Nanobody variants against an Acidobacteriota helix-turn-helix protein

The nanobody covers a mostly helical surface where valine, leucine, isoleucine and phenylalanine lie among glutamates, glutamines, a histidine and a lysine. This surface belongs to the target, a DNA binding HTH domain-containing protein from Acidobacteriota. All structures and binding changes here are computed predictions, not experimental observations.

Target sequence: MPEADVNLDSQLQQVIEELLAHGISLDLAKKEFEKKYIVGAVKRSSGNLGRAASSLGIHRNTLRNKVGLLNIRLPRDQYRFAVSPDIAKRK

Starting nanobody: QWQLVESGGGLVQAGGSLRLSCTASGFTVSSVHMGWYRQTAGNEREWVAFITLLGFIFYADSVKGRFTISRDNAKNTVYLQMNSLKPEDTAVYYCAAFDVLRGFSSWGQGTPVTVSS

Modelled complex:
């Protein structure tokens, strides 16, 4: 059963193979990974962009630009940067 | 065995919305890669949206910003919310599940969507 083997490396390899099979460009794959990483950092910082930027090792203005360019929609905090249809919960 | 059943297609005016559903049996939607595809007459089937088992989501450029894919694990169902529909979205929409490393795929029978101008 697919879900019986929860190995992060194996799951990531499956994702990579699926992206390649669908012709997802390296640039697009990098952007979607970066989006998830930034969302995680902002969430761990309770929406505080300054702390999130610090934890990511970048300036606050750089983070603000990335949030806009990647169309990132942040939950319930006072920052709402990207405007996209609600595509996904996490996962 | 592994089955996918789509529903929710129909006739809608341009600018309208539809929500397609794809219910899986024989496997869990969160343990495989799931996607939506569409096909118009005389053309190859094209991918529209897919969600990986780790939750990475991708959209074709033609639908980005208008369509949303999601999973409801409790109902073992994947959805495609289609907003701001255009006549060029008219197609038969297919749901698919796949595991590229193991060479497996399963497809639904398709649900027609017609967008009138």
């Amino acid at each position: 059963m697919p879900e019986a083997d929860v190995n992060l490396d194996s799951q990531l390899q499956q994702v990579i193979e699926e992206l390649l099979a669908h012709g997802i460009s390296l640039d697009l794959a990098k952007k979607e990974f970066e989006k998830k990483y930034i969302v995680g950092a902002v969430k761990r910082s309770s929406g505080n962009l300054g702390r999130a930027a610090s934890s990511l090792g970048i300036h606050r203005n750089t983070l603000r630009n990335k949030v806009g360019l990647l169309n990132i929609r942040l939950p319930r905090d006072q920052y709402r940067f990207a405007v996209s249809p609600d595509i996904a919960k996490r996962k | 065995q592994w089955q996918l059943v789509e529903s929710g297609g129909g006739l809608v005016q341009a600018g309208g919305s539809l929500r397609l559903s794809c219910t899986a049996s024989g496997f869990t939607v969160s343990s495989v890669h799931m996607g939506w595809y569409r096909q118009t007459a005389g053309n190859e089937r094209e991918w529209v949206a897919f969600i990986t088992l780790l939750g990475f989501i991708f959209y074709a450029d033609s639908v980005k910003g208008r369509f949303t894919i999601s999973r409801d694990n409790a109902k073992n169902t994947v959805y495609l919310q289609m907003n701001s529909l255009k006549p060029e979205d008219t197609a038969v929409y297919y749901c698919a599940a796949f595991d590229v490393l193991r060479g497996f795929s399963s497809w639904g029978q398709g649900t027609p969507v017609t967008v009138s101008s």

Numbering is sequential along each chain and follows no antibody scheme. Each trial swaps nanobody residues in the incumbent, the best design so far.

1. What happens with Phe56Asn in CDR2, where the ring rests against target Glu32, Phe33 and Lys36? The variant is predicted to bind worse, and the start remains the incumbent. No reliable pose emerges, but a small amide probably cannot cover the surface that the ring does.

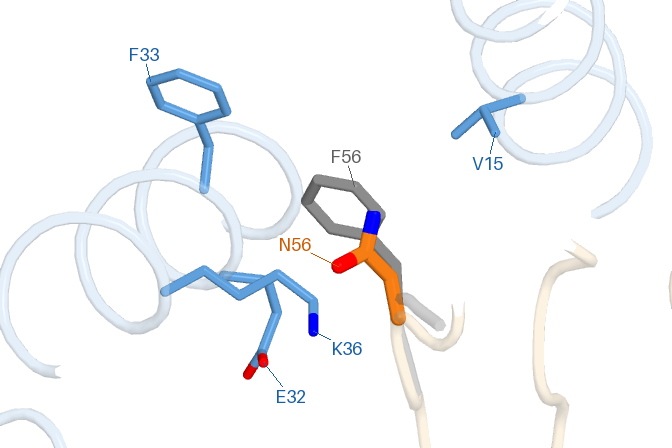
Phe56Asn overlaid on the earlier pose, with the old side chain gray, the new one orange, and target Val15, Glu32, Phe33 and Lys36 blue. Each close-up shows one of several predicted models, with close polar atoms joined by dashes; the text follows the consensus of the predictions, so the two can differ.

2. How do Leu54Asp and Phe58Leu fare in CDR2? Leu54 touches target Gln11 and Val15, while Phe58 covers target Leu19, Ile24, Leu28 and Glu32. The pair is computed to be unfavorable and is dropped. Its placement is uncertain; either a charge beside nonpolar surface or the lost ring could be responsible.

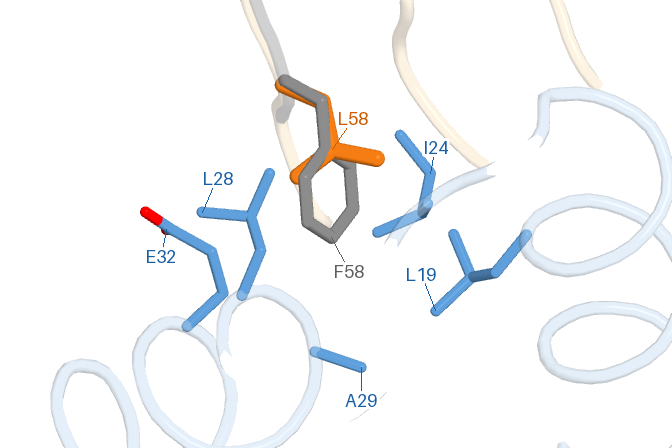
Phe58Leu overlaid on the earlier pose, near target Leu19, Ile24, Leu28 and Glu32.

3. What follows from His33Thr in CDR1 with Tyr59Val in CDR2? His33 lies against target Glu18, and Tyr59 has no lasting target contact. The modelled interaction gets stronger, and both swaps carry forward. Thr33 still meets target Glu18 and Val59 stays clear, so these contacts do not explain the gain.

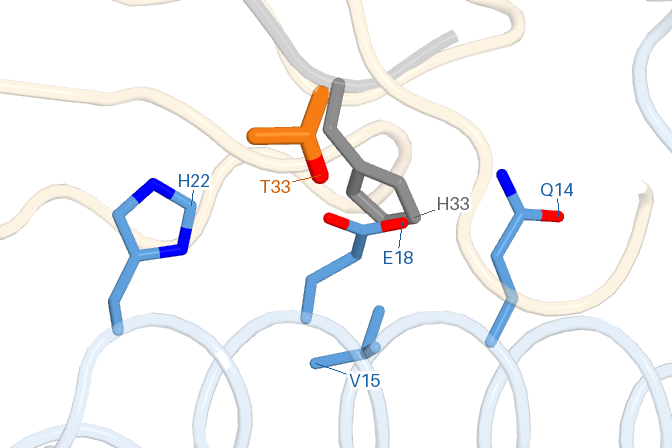
His33Thr beside target Gln14, Val15, Glu18 and His22.

4. Does Val32Tyr matter, where CDR1 meets target Pro2? It is predicted to be harmless but no improvement, so the incumbent stays. Tyr32 hydrogen-bonds to the backbone of target Pro2, and binder Val100 gains contact with target Ala21. Extra contacts need not bring a net benefit.

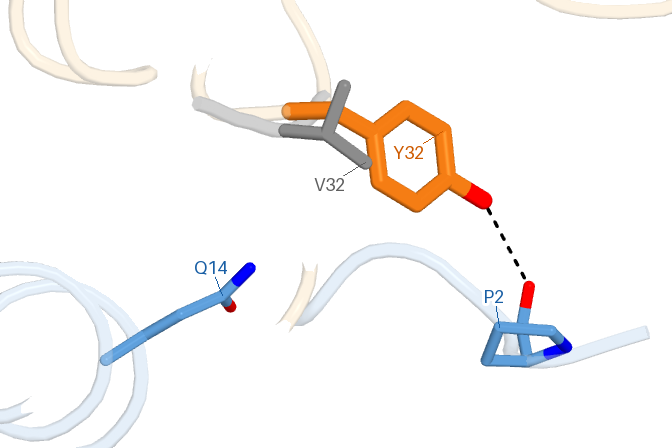
Val32Tyr with target Pro2 and Gln14.

5. What does Asp99His do in CDR3, where the aspartate touches target Gln14 and sits near the like charge of target Glu18? Predicted binding is about the same, and Asp99 stays. Histidine keeps the contact with target Gln14 and adds a hydrogen bond to it. The charge repulsion it removes may cost little.

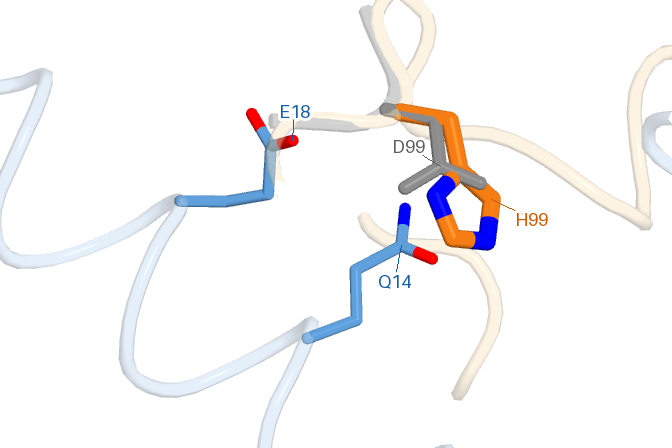
Asp99His with target Gln14 and Glu18.

6. What comes of Ile57Pro in CDR2 with Arg102Ser in CDR3? Ile57 grazes target Glu32, and Arg102 hydrogen-bonds to the backbone of target Glu3. The variant is predicted to bind far worse and is discarded. It has no dependable pose. Proline might distort the backbone between binder Phe56 and Phe58, though the two swaps' effects cannot be separated.

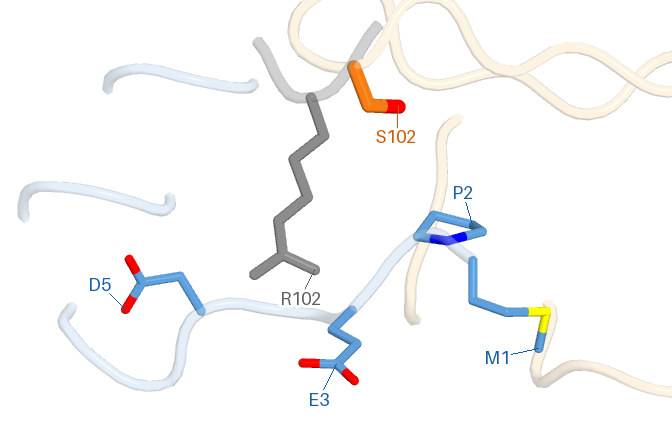
Arg102Ser near target Met1, Pro2, Glu3 and Asp5.

7. How does the interface respond to Phe56Lys and Phe98Lys? Phe56 now contacts target Val15, Glu32, Phe33 and Lys36, while Phe98 in CDR3 brushes target Glu18. The modelled interaction gets much weaker, and the incumbent holds. The new contacts are uncertain, but nearby glutamates apparently cannot compensate for trading these rings for charges.

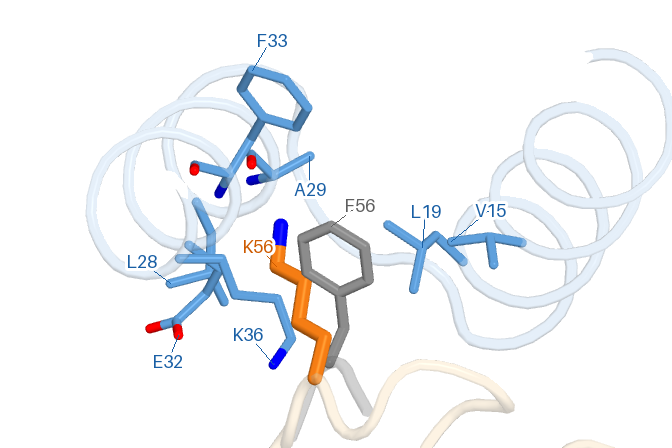
Phe56Lys overlaid on the earlier pose, near target Val15, Glu32, Phe33 and Lys36.

8. What about Phe50Met with Asp99Gln? Phe50 in CDR2 covers target Leu19, His22 and Ile24, and Asp99 adjoins target Gln14 and Glu18. The pair is computed to be neutral and is not kept. Met50 covers the same residues, suggesting that a flexible nonpolar chain can serve. Gln99 makes only glancing contacts, and binder Trp47 and Val100 lose hydrogen bonds to the target.

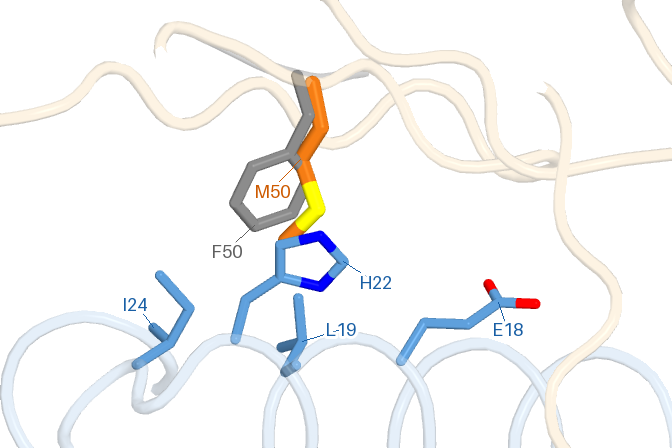
Phe50Met beside target Glu18, Leu19, His22 and Ile24.

9. What is the effect of Phe56Ser with Leu101Gly? Phe56 occupies its patch around target Phe33, and Leu101 in CDR3 lies along target Gln13, Gln14 and Glu17. The swaps are predicted to be very harmful and are dropped. No trustworthy pose results, plausibly because both remove substantial packing surface.

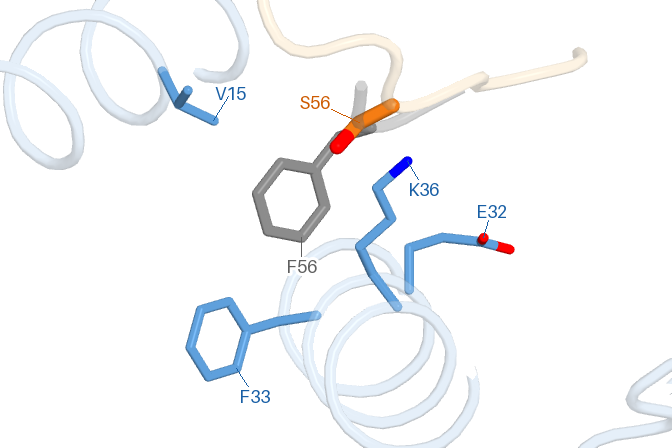
Phe56Ser with target Val15, Glu32, Phe33 and Lys36.

10. Where do Ser31Leu and Phe58Val lead? Ser31 in CDR1 touches target Glu3 and makes a backbone hydrogen bond to target Gln14; Phe58 covers the patch around target Leu28. The variant is predicted to bind much worse and is set aside. Its position is unresolved. Valine may be too short to fill the patch, although Leu31 could also crowd its neighbors.

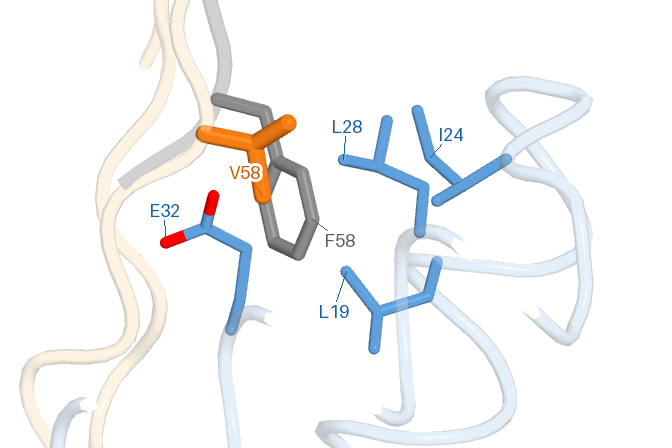
Phe58Val with target Leu19, Ile24, Leu28 and Glu32.

11. What does Arg102His do on its own, given the arginine's hydrogen bond to the backbone of target Glu3? The swap is computed to be favorable and joins the incumbent. His102 loses that bond and only skims target Asp5 and Gln14. The bond therefore seems dispensable, but the contacts leave the improvement unexplained.

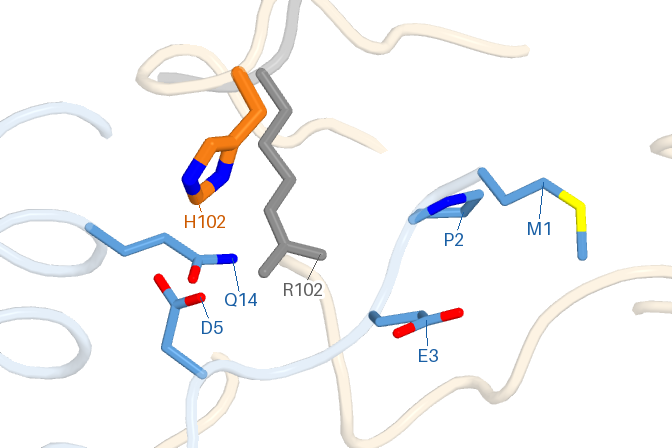
Arg102His near target Glu3, Asp5 and Gln14.

12. How do Val59Tyr, which restores the starting residue, and Phe98Thr perform? Val59 has no regular target partner, and Phe98 lightly touches target Glu18 and His22. The variant is predicted to bind better and becomes the incumbent. Thr98 and the backbone of binder Asp99 now hydrogen-bond to target Glu18, and binder Val100 reaches target Ala21. A small hydroxyl side chain plausibly suits the carboxylate, though Tyr59, still without steady contact, may help indirectly.

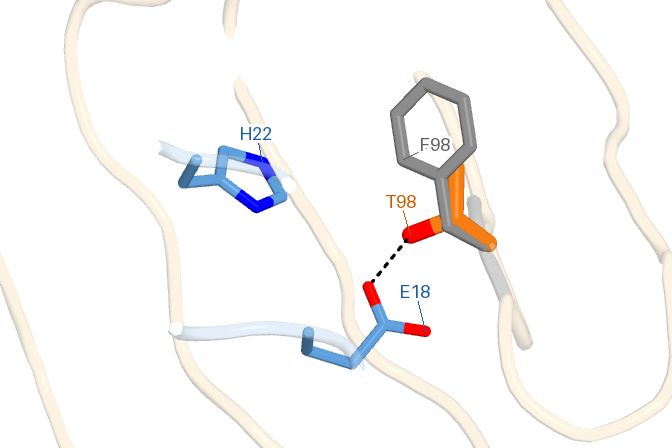
Phe98Thr beside target Glu18 and His22.

13. What if Val32Tyr accompanies Leu53Ile? Val32 meets target Pro2, and Leu53 in CDR2 touches target Ala4, Gln11, Gln14 and Val15. The modelled interaction hardly changes, so neither is kept. Tyr32 rests on target Met1, Ile53 retains target Gln11 and Gln14, and binder Ser31 and Phe104 lose contacts near the target's N-terminus. This edge seems to tolerate some rearrangement.

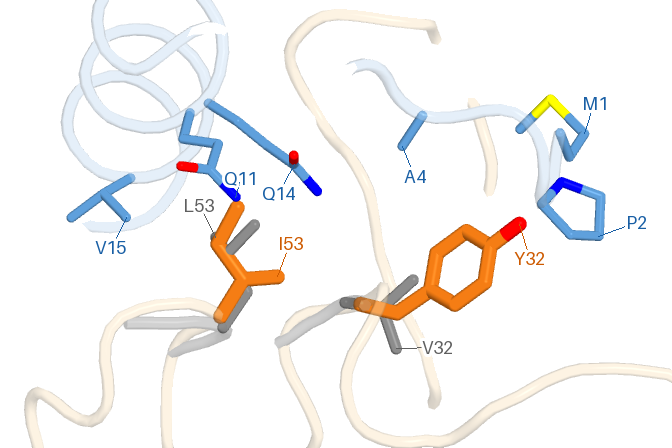
Leu53Ile and Val32Tyr with target Met1, Pro2, Ala4, Gln11, Gln14 and Val15.

14. What results from Phe56Glu and Phe58Lys, whose rings cover adjoining patches around target Phe33 and Leu28? The pair is computed to be strongly unfavorable and is rejected. The nanobody cannot be placed with confidence. Although target Lys36 and Glu32 offer opposite charges, salt bridges probably cannot replace the nonpolar packing.

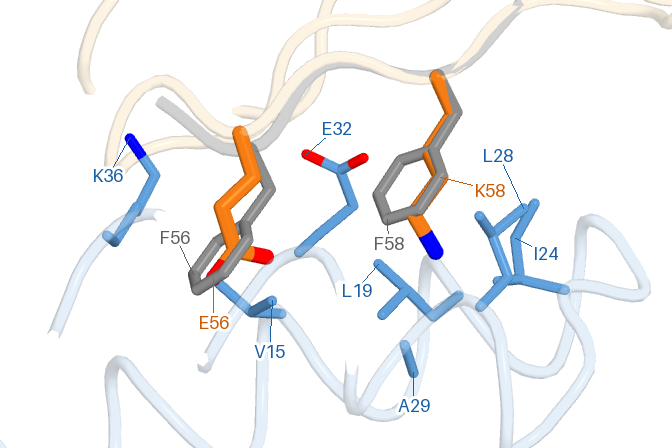
Phe56Glu and Phe58Lys overlaid on the earlier pose, near target Leu19, Leu28, Glu32 and Lys36.

15. How does CDR3 take Thr98Asn with Leu101Ile? Thr98 hydrogen-bonds to target Glu18, and Leu101 lines target Gln13, Gln14 and Glu17. The modelled interaction gets weaker, and the incumbent stands. Ile101 keeps the same partners, but Asn98 loses the bond, and binder Ser31, Leu53 and Asp99 shed contacts with target Gln14 or Val15. These losses may explain the decline, though neither swap is tested alone.

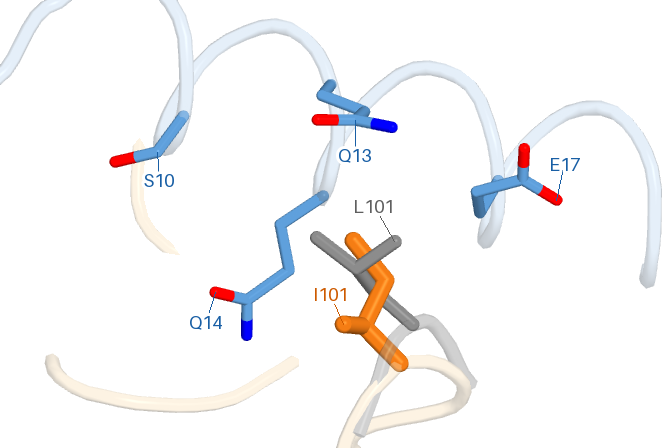
Leu101Ile along target Ser10, Gln13, Gln14 and Glu17.

16. What do His102Tyr and Phe104Asn change in CDR3? His102 grazes target Asp5 and Gln14, while Phe104 sits against target Pro2. The pair is predicted to be harmful and is left behind. Tyr102 leans on target Met1, which Asn104 scarcely reaches, and binder Ser31 loses its contact with target Ala4 and its bond to target Gln14. Losing the ring against proline may contribute.

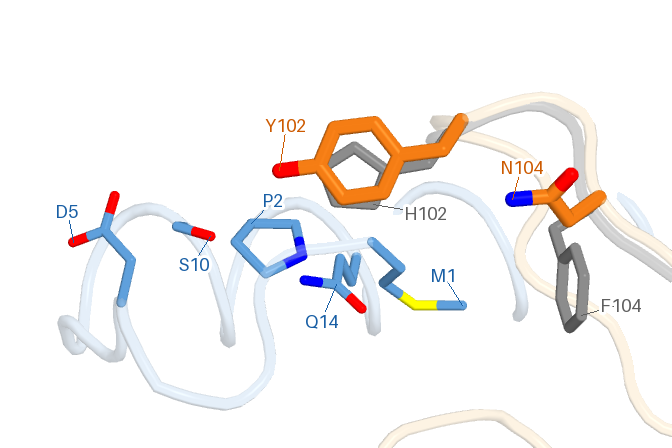
His102Tyr and Phe104Asn near target Met1, Pro2, Asp5 and Gln14.

17. How does Gly55Arg combine with Phe56Val in CDR2? The backbone of Gly55 hydrogen-bonds to target Lys36, part of the patch under binder Phe56. The variant is predicted to bind far worse, leaving the incumbent in place. No convincing pose appears. Arginine may strain a turn suited to glycine, and valine may leave the patch underfilled.

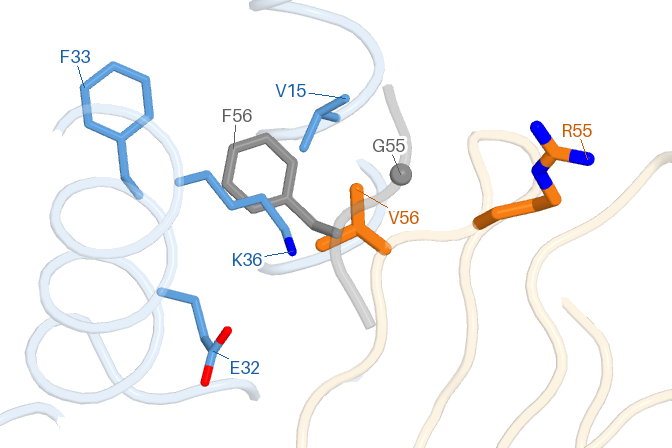
Phe56Val and Gly55Arg with target Val15, Glu32, Phe33 and Lys36.

The best design overall comes from trial 12 and differs from the start by His33Thr, Phe98Thr and Arg102His. It is predicted to bind far better than the start, with moderate confidence in the modelled interface.

Final nanobody: QWQLVESGGGLVQAGGSLRLSCTASGFTVSSVTMGWYRQTAGNEREWVAFITLLGFIFYADSVKGRFTISRDNAKNTVYLQMNSLKPEDTAVYYCAATDVLHGFSSWGQGTPVTVSS

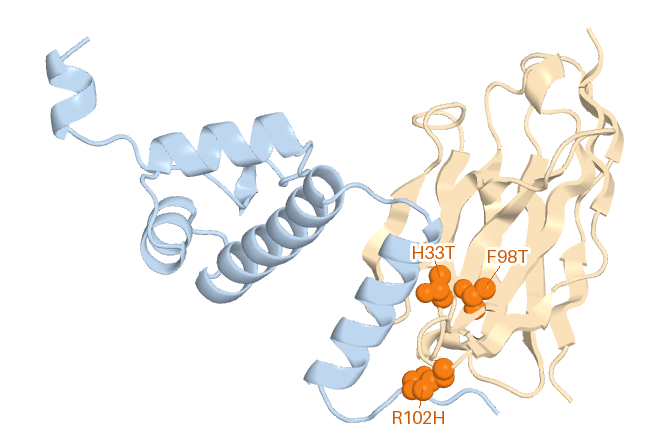
The final complex, with the target pale blue, the binder pale orange and side chains that differ from the start as orange spheres.

The predictions favor aromatic rings at binder positions 56 and 58, covering target Val15, Leu19, Ile24, Leu28 and Phe33. Every variant replacing either ring fares worse, although only Phe56Asn is tested alone. Beside them, binder Tyr37, Trp47 and a bulky nonpolar residue at 50 meet target His22, while Leu54 meets target Val15.

Around target Glu18, the predictions favor threonines at binder positions 33 and 98, each introduced alongside another swap, with aliphatic side chains at 100 and 101 along the target helix. Histidine is preferred to arginine at binder position 102, while 32, 53 and 99 tolerate the alternatives tried. The main things to avoid are small or charged residues at 56 and 58. Paired swaps also suggest caution about proline at 57 and about giving up binder Gly55 or Phe104.